# Mutating a minibinder against a BrnT family toxin

The starting design is a 93-residue minibinder that lays its β-sheet against a helix of a bacterial BrnT family toxin, reaching a neighbouring loop and strands as well.

Target: MEFEWDEKKAVLNYRKHKIKFEDAIHIFLRFTLEWEDNRHDYGESRFIALGTFDGRVVCCVYTDRGDVRRIISAWKADSHEQRTYYTALSRYAAQGEDGLDGV

Starting binder: MLEIEVEWGEDKVEADVETESGREYKVEIEREDNNYFALAERDDGKSLAVLGSPNEKGGFDLVAHGLDEENLRFLAQILPLILEAFEYLRRLR

Modelled complex:
Amino acid sequence: MEFEWDEKKAVLNYRKHKIKFEDAIHIFLRFTLEWEDNRHDYGESRFIALGTFDGRVVCCVYTDRGDVRRIISAWKADSHEQRTYYTALSRYAAQGEDGLDGV
Amino acid sequence: MLEIEVEWGEDKVEADVETESGREYKVEIEREDNNYFALAERDDGKSLAVLGSPNEKGGFDLVAHGLDEENLRFLAQILPLILEAFEYLRRLR
């Protein structure tokens, strides 16, 4: 998986949200909770991901273009988003433990 | 010794906590359906989550996320409050 972004947008995102795209992409190294972003017609498929980096829960908007993931925005998750993430993470972890019984 | 200020609300319990080392945590404790959550956000943006499910013995089965050495020490000190808050929220059904 390779990542890209518009550098001007990355600067604006950092000014607004204090999250660097270089850091945000690390959330994809671990469990992410993801869904399609249907808030608008963007002319492309956009996705929202919740994940963790350095003990922080981060929300990231991206689109995929072949094997390259383009980062559009990233921000620190609010308490509701963090709760949603940790609930999903707990269910995922429990499934892994159940999988040790050989399905 | 923790310095704790707690607000017992109708749908959540909130605590502002300062540890002996001067670390500050903001704790939100809520219930959604049959799931109980404590989210502690540390003053550097890192978080600790404790998820509780009621068990057949009248208590809660717990899962914790976000454990580093500092958050583990904090969890050991704050867990009694978290469990008290879970029981408080259970009774408000």
């Amino acid at each position: 998986m390779e990542f890209e972004w518009d550098e001007k947008k990355a600067v604006l995102n950092y000014r607004k949200h204090k999250i660097k795209f270089e850091d945000a992409i690390h959330i994809f190294l671990r469990f992410t909770l993801e869904w399609e972003d249907n808030r608008h017609d963007y002319g492309e498929s956009r996705f929202i991901a919740l994940g963790t980096f350095d003990g922080r829960v981060v929300c990231c908007v991206y689109t995929d273009r072949g094997d390259v993931r383009r980062i559009i925005s990233a921000w620190k998750a609010d308490s509701h988003e963090q709760r949603t993430y940790y609930t999903a993470l707990s269910r995922y972890a429990a499934q892994g433990e159940d999988g040790l019984d050989g399905v | 010794m923790l310095e704790i200020e707690v607000e017992w609300g109708e749908d959540k319990v909130e605590a502002d906590v300062e540890t002996e080392s001067g670390r500050e945590y903001k704790v939100e404790i809520e219930r959604e359906d049959n799931n109980y959550f404590a989210l502690a956000e540390r003053d550097d943006g890192k978080s600790l989550a404790v998820l509780g499910s009621p068990n057949e013995k009248g208590g809660f089965d717990l899962v914790a996320h976000g454990l580093d050495e500092e958050n583990l020490r904090f969890l050991a000190q704050i867990l009694p409050l978290i469990l008290e808050a879970f029981e408080y929220l259970r009774r408000l059904r």

Binder residues L39, A49, L51 and H65 gather around Y86 on the target helix, while E30, E32 and F37 meet target R83. Binder K46 and S47 hold the target loop at D54 and G55. All structures and binding outcomes here are computed predictions, with nothing measured in the laboratory.

Each step mutates the parent, meaning the best design so far, and is compared with it.

## Step 1: D to N at position 61

Binder D61 lies on strand 6 with no lasting target contact. Does removing its charge matter?

Result: The variant scores level with the parent and is not kept. N61 also stays clear of the target, which probably explains the tie.

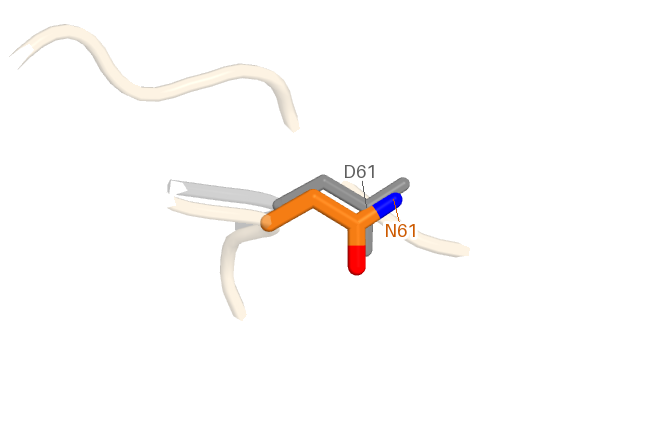
D to N at position 61, with no target residue near enough to draw; close-ups show old side chains gray, new ones orange and target residues blue. The close-ups each come from a single predicted structure, whose polar contacts are dashed; the description keeps to bonds found in a majority of the models.

## Step 2: H to K at position 65

On strand 6, H65 rests against target Y86 and L89 and hydrogen-bonds to S90. How does lysine compare?

Result: Predicted affinity decreases, so H65 stays. The binder cannot be placed reliably, suggesting that a flexible, charged chain substitutes poorly for a compact ring that both packs and hydrogen-bonds.

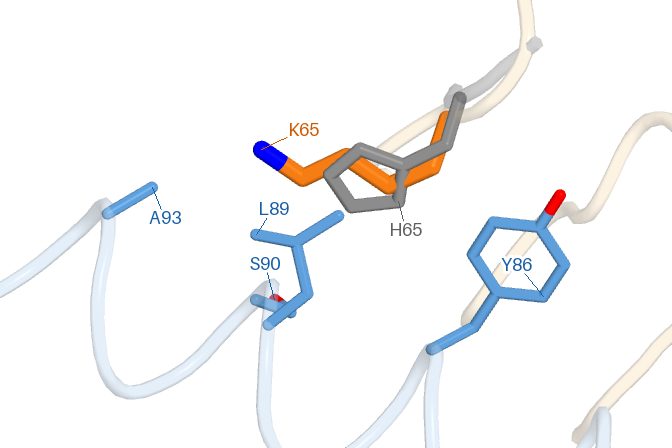
H to K at position 65, with target Y86, L89, S90 and A93.

## Step 3: G to L at position 45

G45, on strand 5, only grazes target G55, R56 and K76. What does adding a leucine side chain do?

Result: The variant scores above the parent and replaces it. L45 nestles against target R56 and K76, probably covering the nonpolar stems of these charged residues. Elsewhere, E41 gains a hydrogen bond to target Q82, S47 gains a backbone hydrogen bond to target Y86, and H65 settles against target S90.

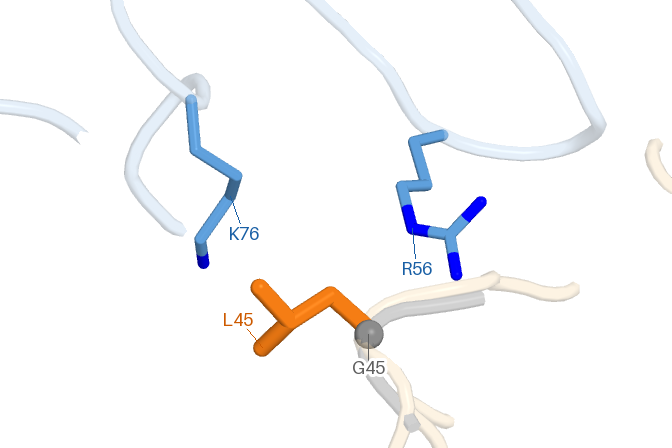
G to L at position 45, with target R56 and K76.

## Step 4: M to E at position 1, L to G at position 45, K to R at position 46

Terminal M1 is off the interface, and L45 covers target R56 and K76. Its strand neighbour K46 touches target G55 and forms a salt bridge with D54. What happens when all three change?

Result: The combination is expected to hurt and is dropped. E1 makes no lasting contact. R46 keeps the salt bridge and hydrogen-bonds to the backbone of target D54, but lies near the target's positive R56. The leucine packing and both hydrogen bonds from step 3 disappear, making G45 a plausible, though unisolated, cause.

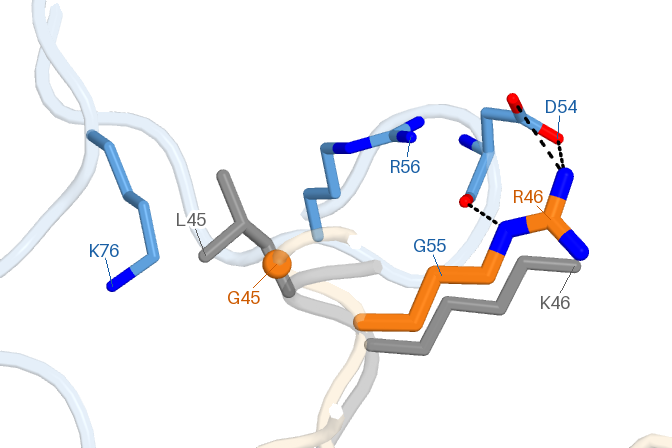
K to R at position 46 and L to G at position 45, with target D54, G55, R56 and K76.

## Step 5: E to L at position 32

E32, on strand 3, forms a salt bridge with target R83. How does a nonpolar residue fare here?

Result: It scores below the parent, which keeps E32. L32 leans on target T87 and binder D33 pairs with target R91, but these gains apparently cannot repay the lost bridge. The S47 and H65 contacts gained in step 3 also vanish.

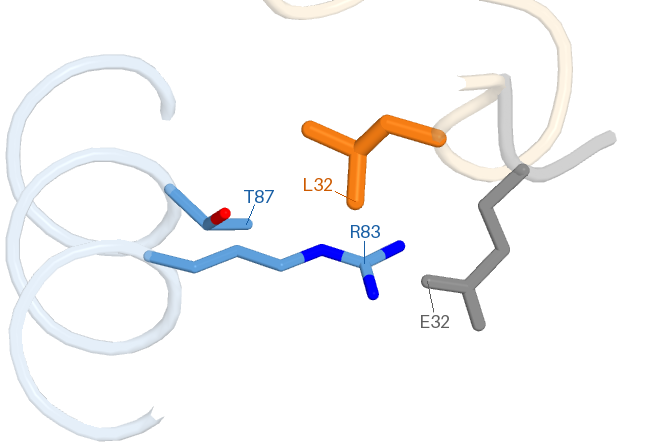
E to L at position 32, with target R83 and T87 and the old binder overlaid on the new pose.

## Step 6: F to D at position 37

The ring of F37, on strand 4, lies against target R83 and Y86. What if an aspartate faces that arginine instead?

Result: Predicted affinity decreases sharply, and F37 is retained. No dependable binding arrangement emerges. A short, charged side chain probably cannot replace the broad packing surface of the ring.

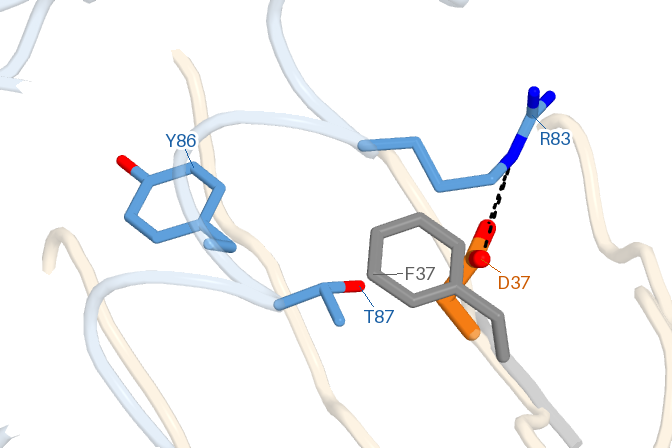
F to D at position 37, with target R83, Y86 and T87.

## Step 7: L to M at position 48

L48, on strand 5, just brushes target Y86. Does the more flexible methionine make a difference?

Result: The mutation is expected to help and is carried forward. M48 touches target Y86 just as lightly, so the contacts do not explain the gain.

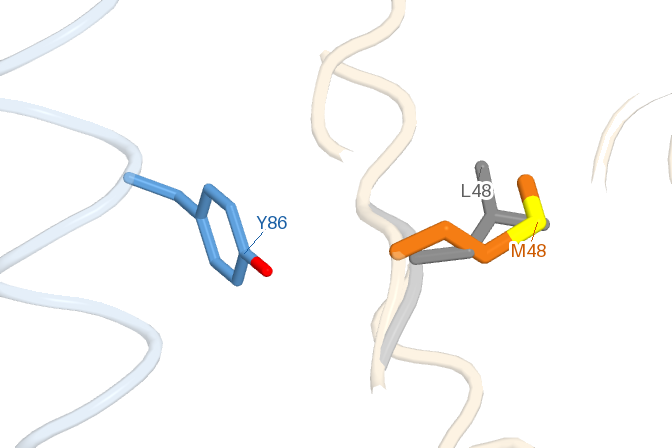
L to M at position 48, with target Y86.

## Step 8: E to M at position 28, L to I at position 45, A to G at position 49

E28, on strand 3, skims target S79. On strand 5, L45 covers target R56 and K76, and A49 meets target Y86. How do these replacements fare together?

Result: The variant scores far below the parent and is discarded, its placement uncertain. Glycine may remove packing and loosen the strand, or isoleucine may fit poorly, but the effects cannot be separated.

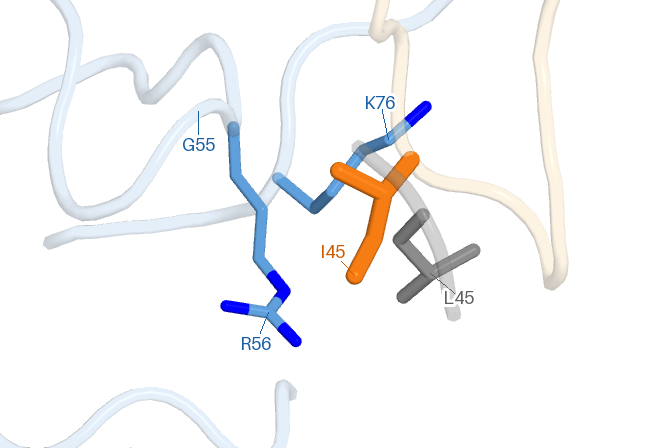
L to I at position 45, overlaid on the parent's pose, with target G55, R56 and K76.

## Step 9: K to R at position 46

K46 lies along target D54, G55 and R56, pairing its charge with D54. What does arginine do on its own?

Result: Predicted affinity is essentially unchanged, so the parent stands. R46 keeps these contacts and adds a hydrogen bond to the backbone of target D54, perhaps offset by repulsion from target R56.

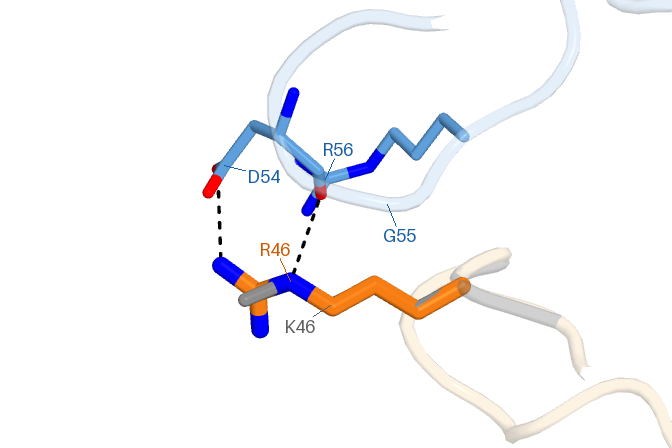
K to R at position 46, with target D54, G55 and R56.

## Step 10: L to R at position 92

L92 sits on the binder's helix, outside the interface. Does a positive charge there matter?

Result: Variant and parent score about alike, and L92 remains. The arginine finds no lasting partner on the target either.

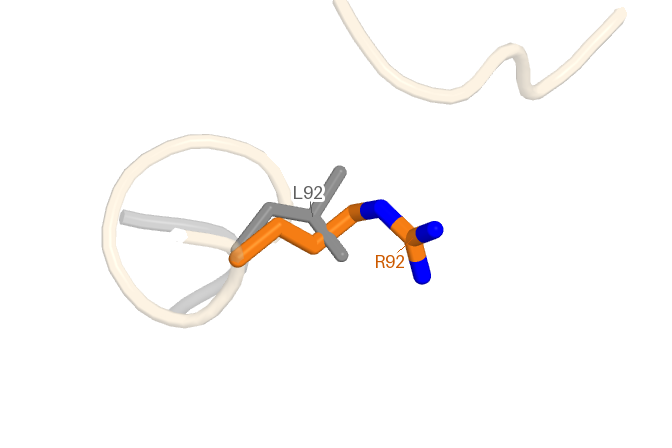
L to R at position 92, with no target residue near enough to draw.

## Step 11: N to E at position 35, K to R at position 46, L to E at position 79

Neither N35 on strand 4 nor L79 on the binder's helix engages the target, while K46 pairs with target D54. What do two glutamates and the arginine do together?

Result: Predicted affinity increases, and all three mutations enter the parent. E35 forms a salt bridge with target R91, R46 repeats its step 9 contacts, and E79 stays off the interface. Binder L51 now also meets target S90. Since R46 alone is neutral, the new bridge is a plausible explanation, although neither glutamate is tested separately.

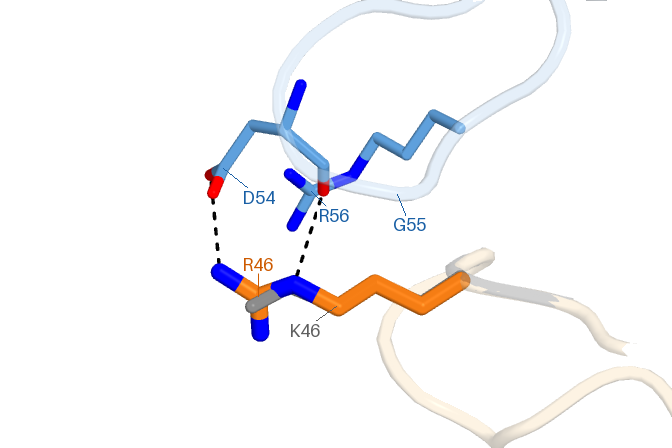
K to R at position 46, with target D54, G55 and R56.

## Step 12: E to D at position 30, L to V at position 45, S to L at position 47

E30, on strand 3, pairs with target R83, and L45 covers target R56 and K76. S47 hydrogen-bonds to target G55, Q82 and Y86. What follows from shortening the first two and enlarging the third?

Result: The set is expected to hurt greatly and is rejected. The complex has no reliable geometry. Losing serine's hydroxyl and crowding its site may contribute, as may the shorter reach of D30 and V45.

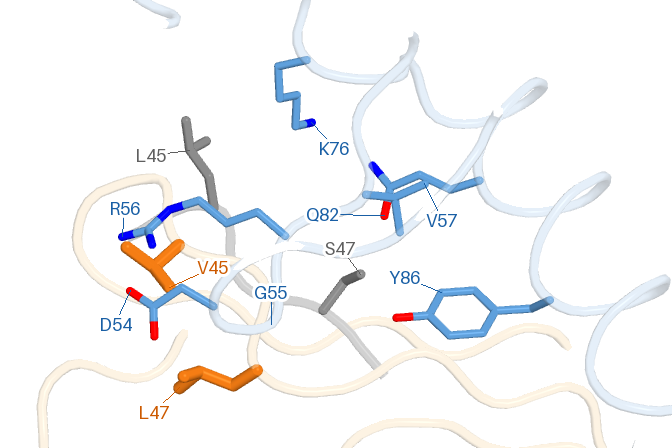
S to L at position 47 and L to V at position 45, overlaid on the parent's pose, with target D54, G55, R56, V57, K76, Q82 and Y86.

## Step 13: L to I at position 39

L39, on strand 4, fits among target S79, Q82 and Y86. How does its isomer compare?

Result: Isoleucine scores far below leucine, so L39 stays. Of those partners, I39 keeps only Q82. Binder F37 gains contact with target T87, while L51 loses target S90. Branching closer to the backbone probably prevents the side chain from filling the same space.

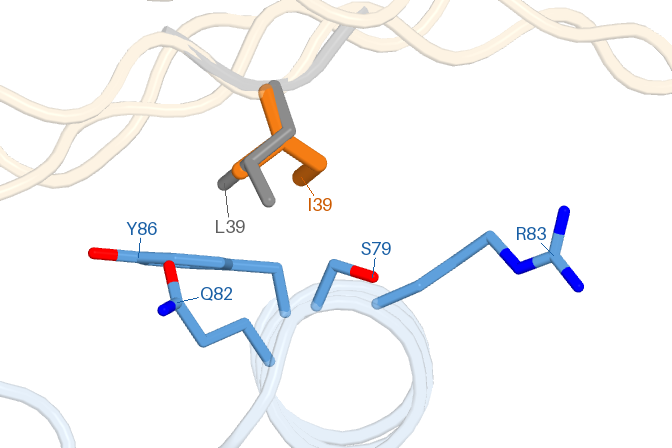
L to I at position 39, with target S79, Q82, R83 and Y86.

## Step 14: E to I at position 32, F to Y at position 37, A to L at position 49

E32 pairs with target R83, F37 lies against target R83 and Y86, and A49 also meets Y86. How does this patch respond to remodelling?

Result: Predicted affinity decreases steeply, and the parent is unchanged. I32 hardly reaches target R83, Y37 keeps R83 but loses Y86, and L49 still touches Y86. Binder L51 loses target S90. The missing salt bridge and added bulk may both contribute.

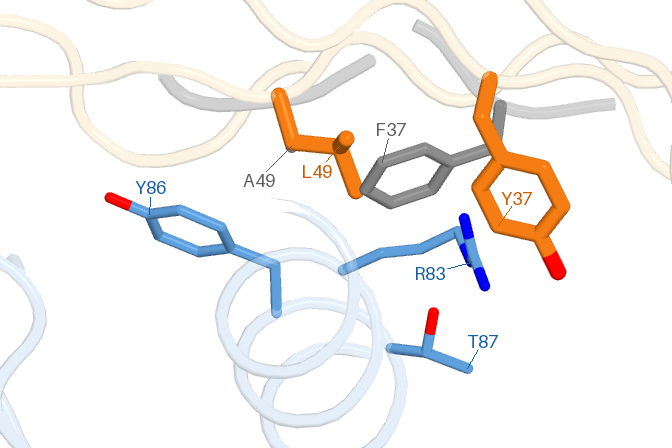
F to Y at position 37 and A to L at position 49, with target R83, Y86 and T87.

## Step 15: W to Y at position 8

W8, on strand 1, has no persistent target contact. What does a smaller aromatic ring do?

Result: The mutation is predicted to be neutral and is not adopted. Y8 is likewise off the interface. Binder R46 loses its packing against target D54, at no evident cost.

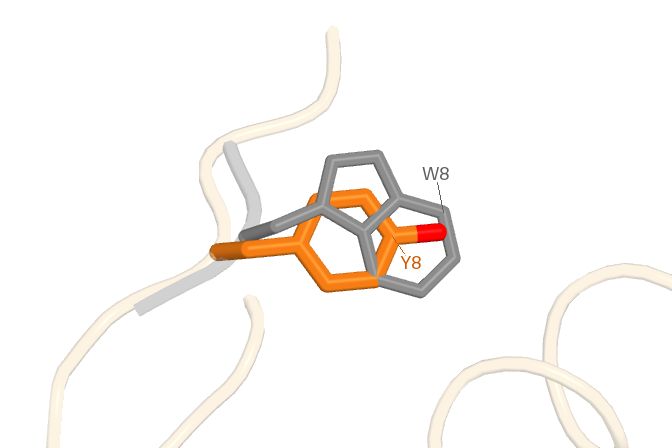
W to Y at position 8, with no target residue near enough to draw.

## Step 16: E to V at position 28, E to L at position 30, R to I at position 31

Along strand 3, E28 skims target S79, E30 packs and pairs with target R83, and R31 has no regular target partner. What if all three become nonpolar?

Result: The variant scores far below the parent and is set aside. V28 and I31 make no lasting contact, and L30 only grazes target R83. The lost salt bridge is a likely contributor, though the other mutations may also matter.

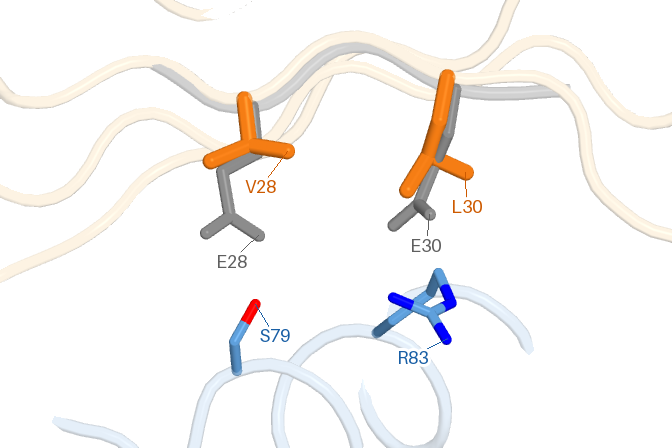
E to L at position 30 and E to V at position 28, with target S79 and R83.

## Step 17: E to Y at position 32, F to H at position 37, D to E at position 44

E32 and F37 both engage target R83, and F37 also meets target Y86. In a binder loop, D44 makes a backbone hydrogen bond to target R56. How does this trio of mutations fare?

Result: It is expected to hurt severely and is not kept. No trustworthy pose emerges. Earlier losses at positions 32 and 37 point toward those sites, without clearing E44.

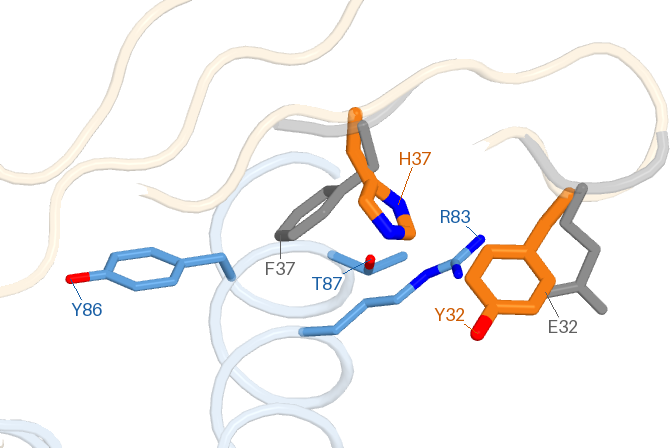
F to H at position 37 and E to Y at position 32, overlaid on the parent's pose, with target R83, Y86 and T87.

## The final design

The best design comes from step 11. It scores far above the start and has a confidently predicted interface. It carries N to E at position 35, G to L at position 45, K to R at position 46, L to M at position 48 and L to E at position 79.

Final binder: MLEIEVEWGEDKVEADVETESGREYKVEIEREDNEYFALAERDDLRSMAVLGSPNEKGGFDLVAHGLDEENLRFLAQIEPLILEAFEYLRRLR

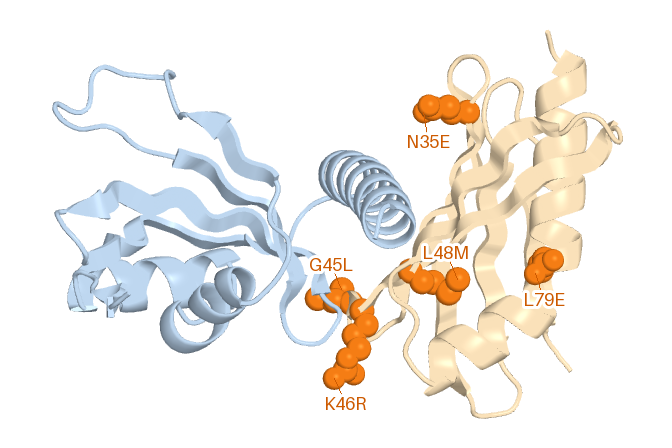
The final complex, with the target pale blue, the binder pale orange and side chains that differ from the start as orange spheres.

## What this target wants from a binder

The predictions favor closely fitted packing around target Y86, supplied by phenylalanine at binder position 37, leucine at 39 and histidine at 65. Small residues at 47 and 49 also appear suitable, with serine offering hydrogen bonds, although both change only alongside other mutations.

Around this centre, the favored design meets the target's positive charges with glutamates: E30 and E32 for target R83, E35 for target R91, and the untested E41 for target K76. Leucine at 45 covers target R56 and K76, and either lysine or arginine at 46 serves target D54. Methionine at 48 is favored for reasons the contacts leave open.

The predictions argue against removing the acids facing target R83, or placing aspartate at 37, lysine at 65 or glycine at 45. Even isoleucine at 39 is best avoided, suggesting that this surface asks for a particular shape as well as nonpolar character.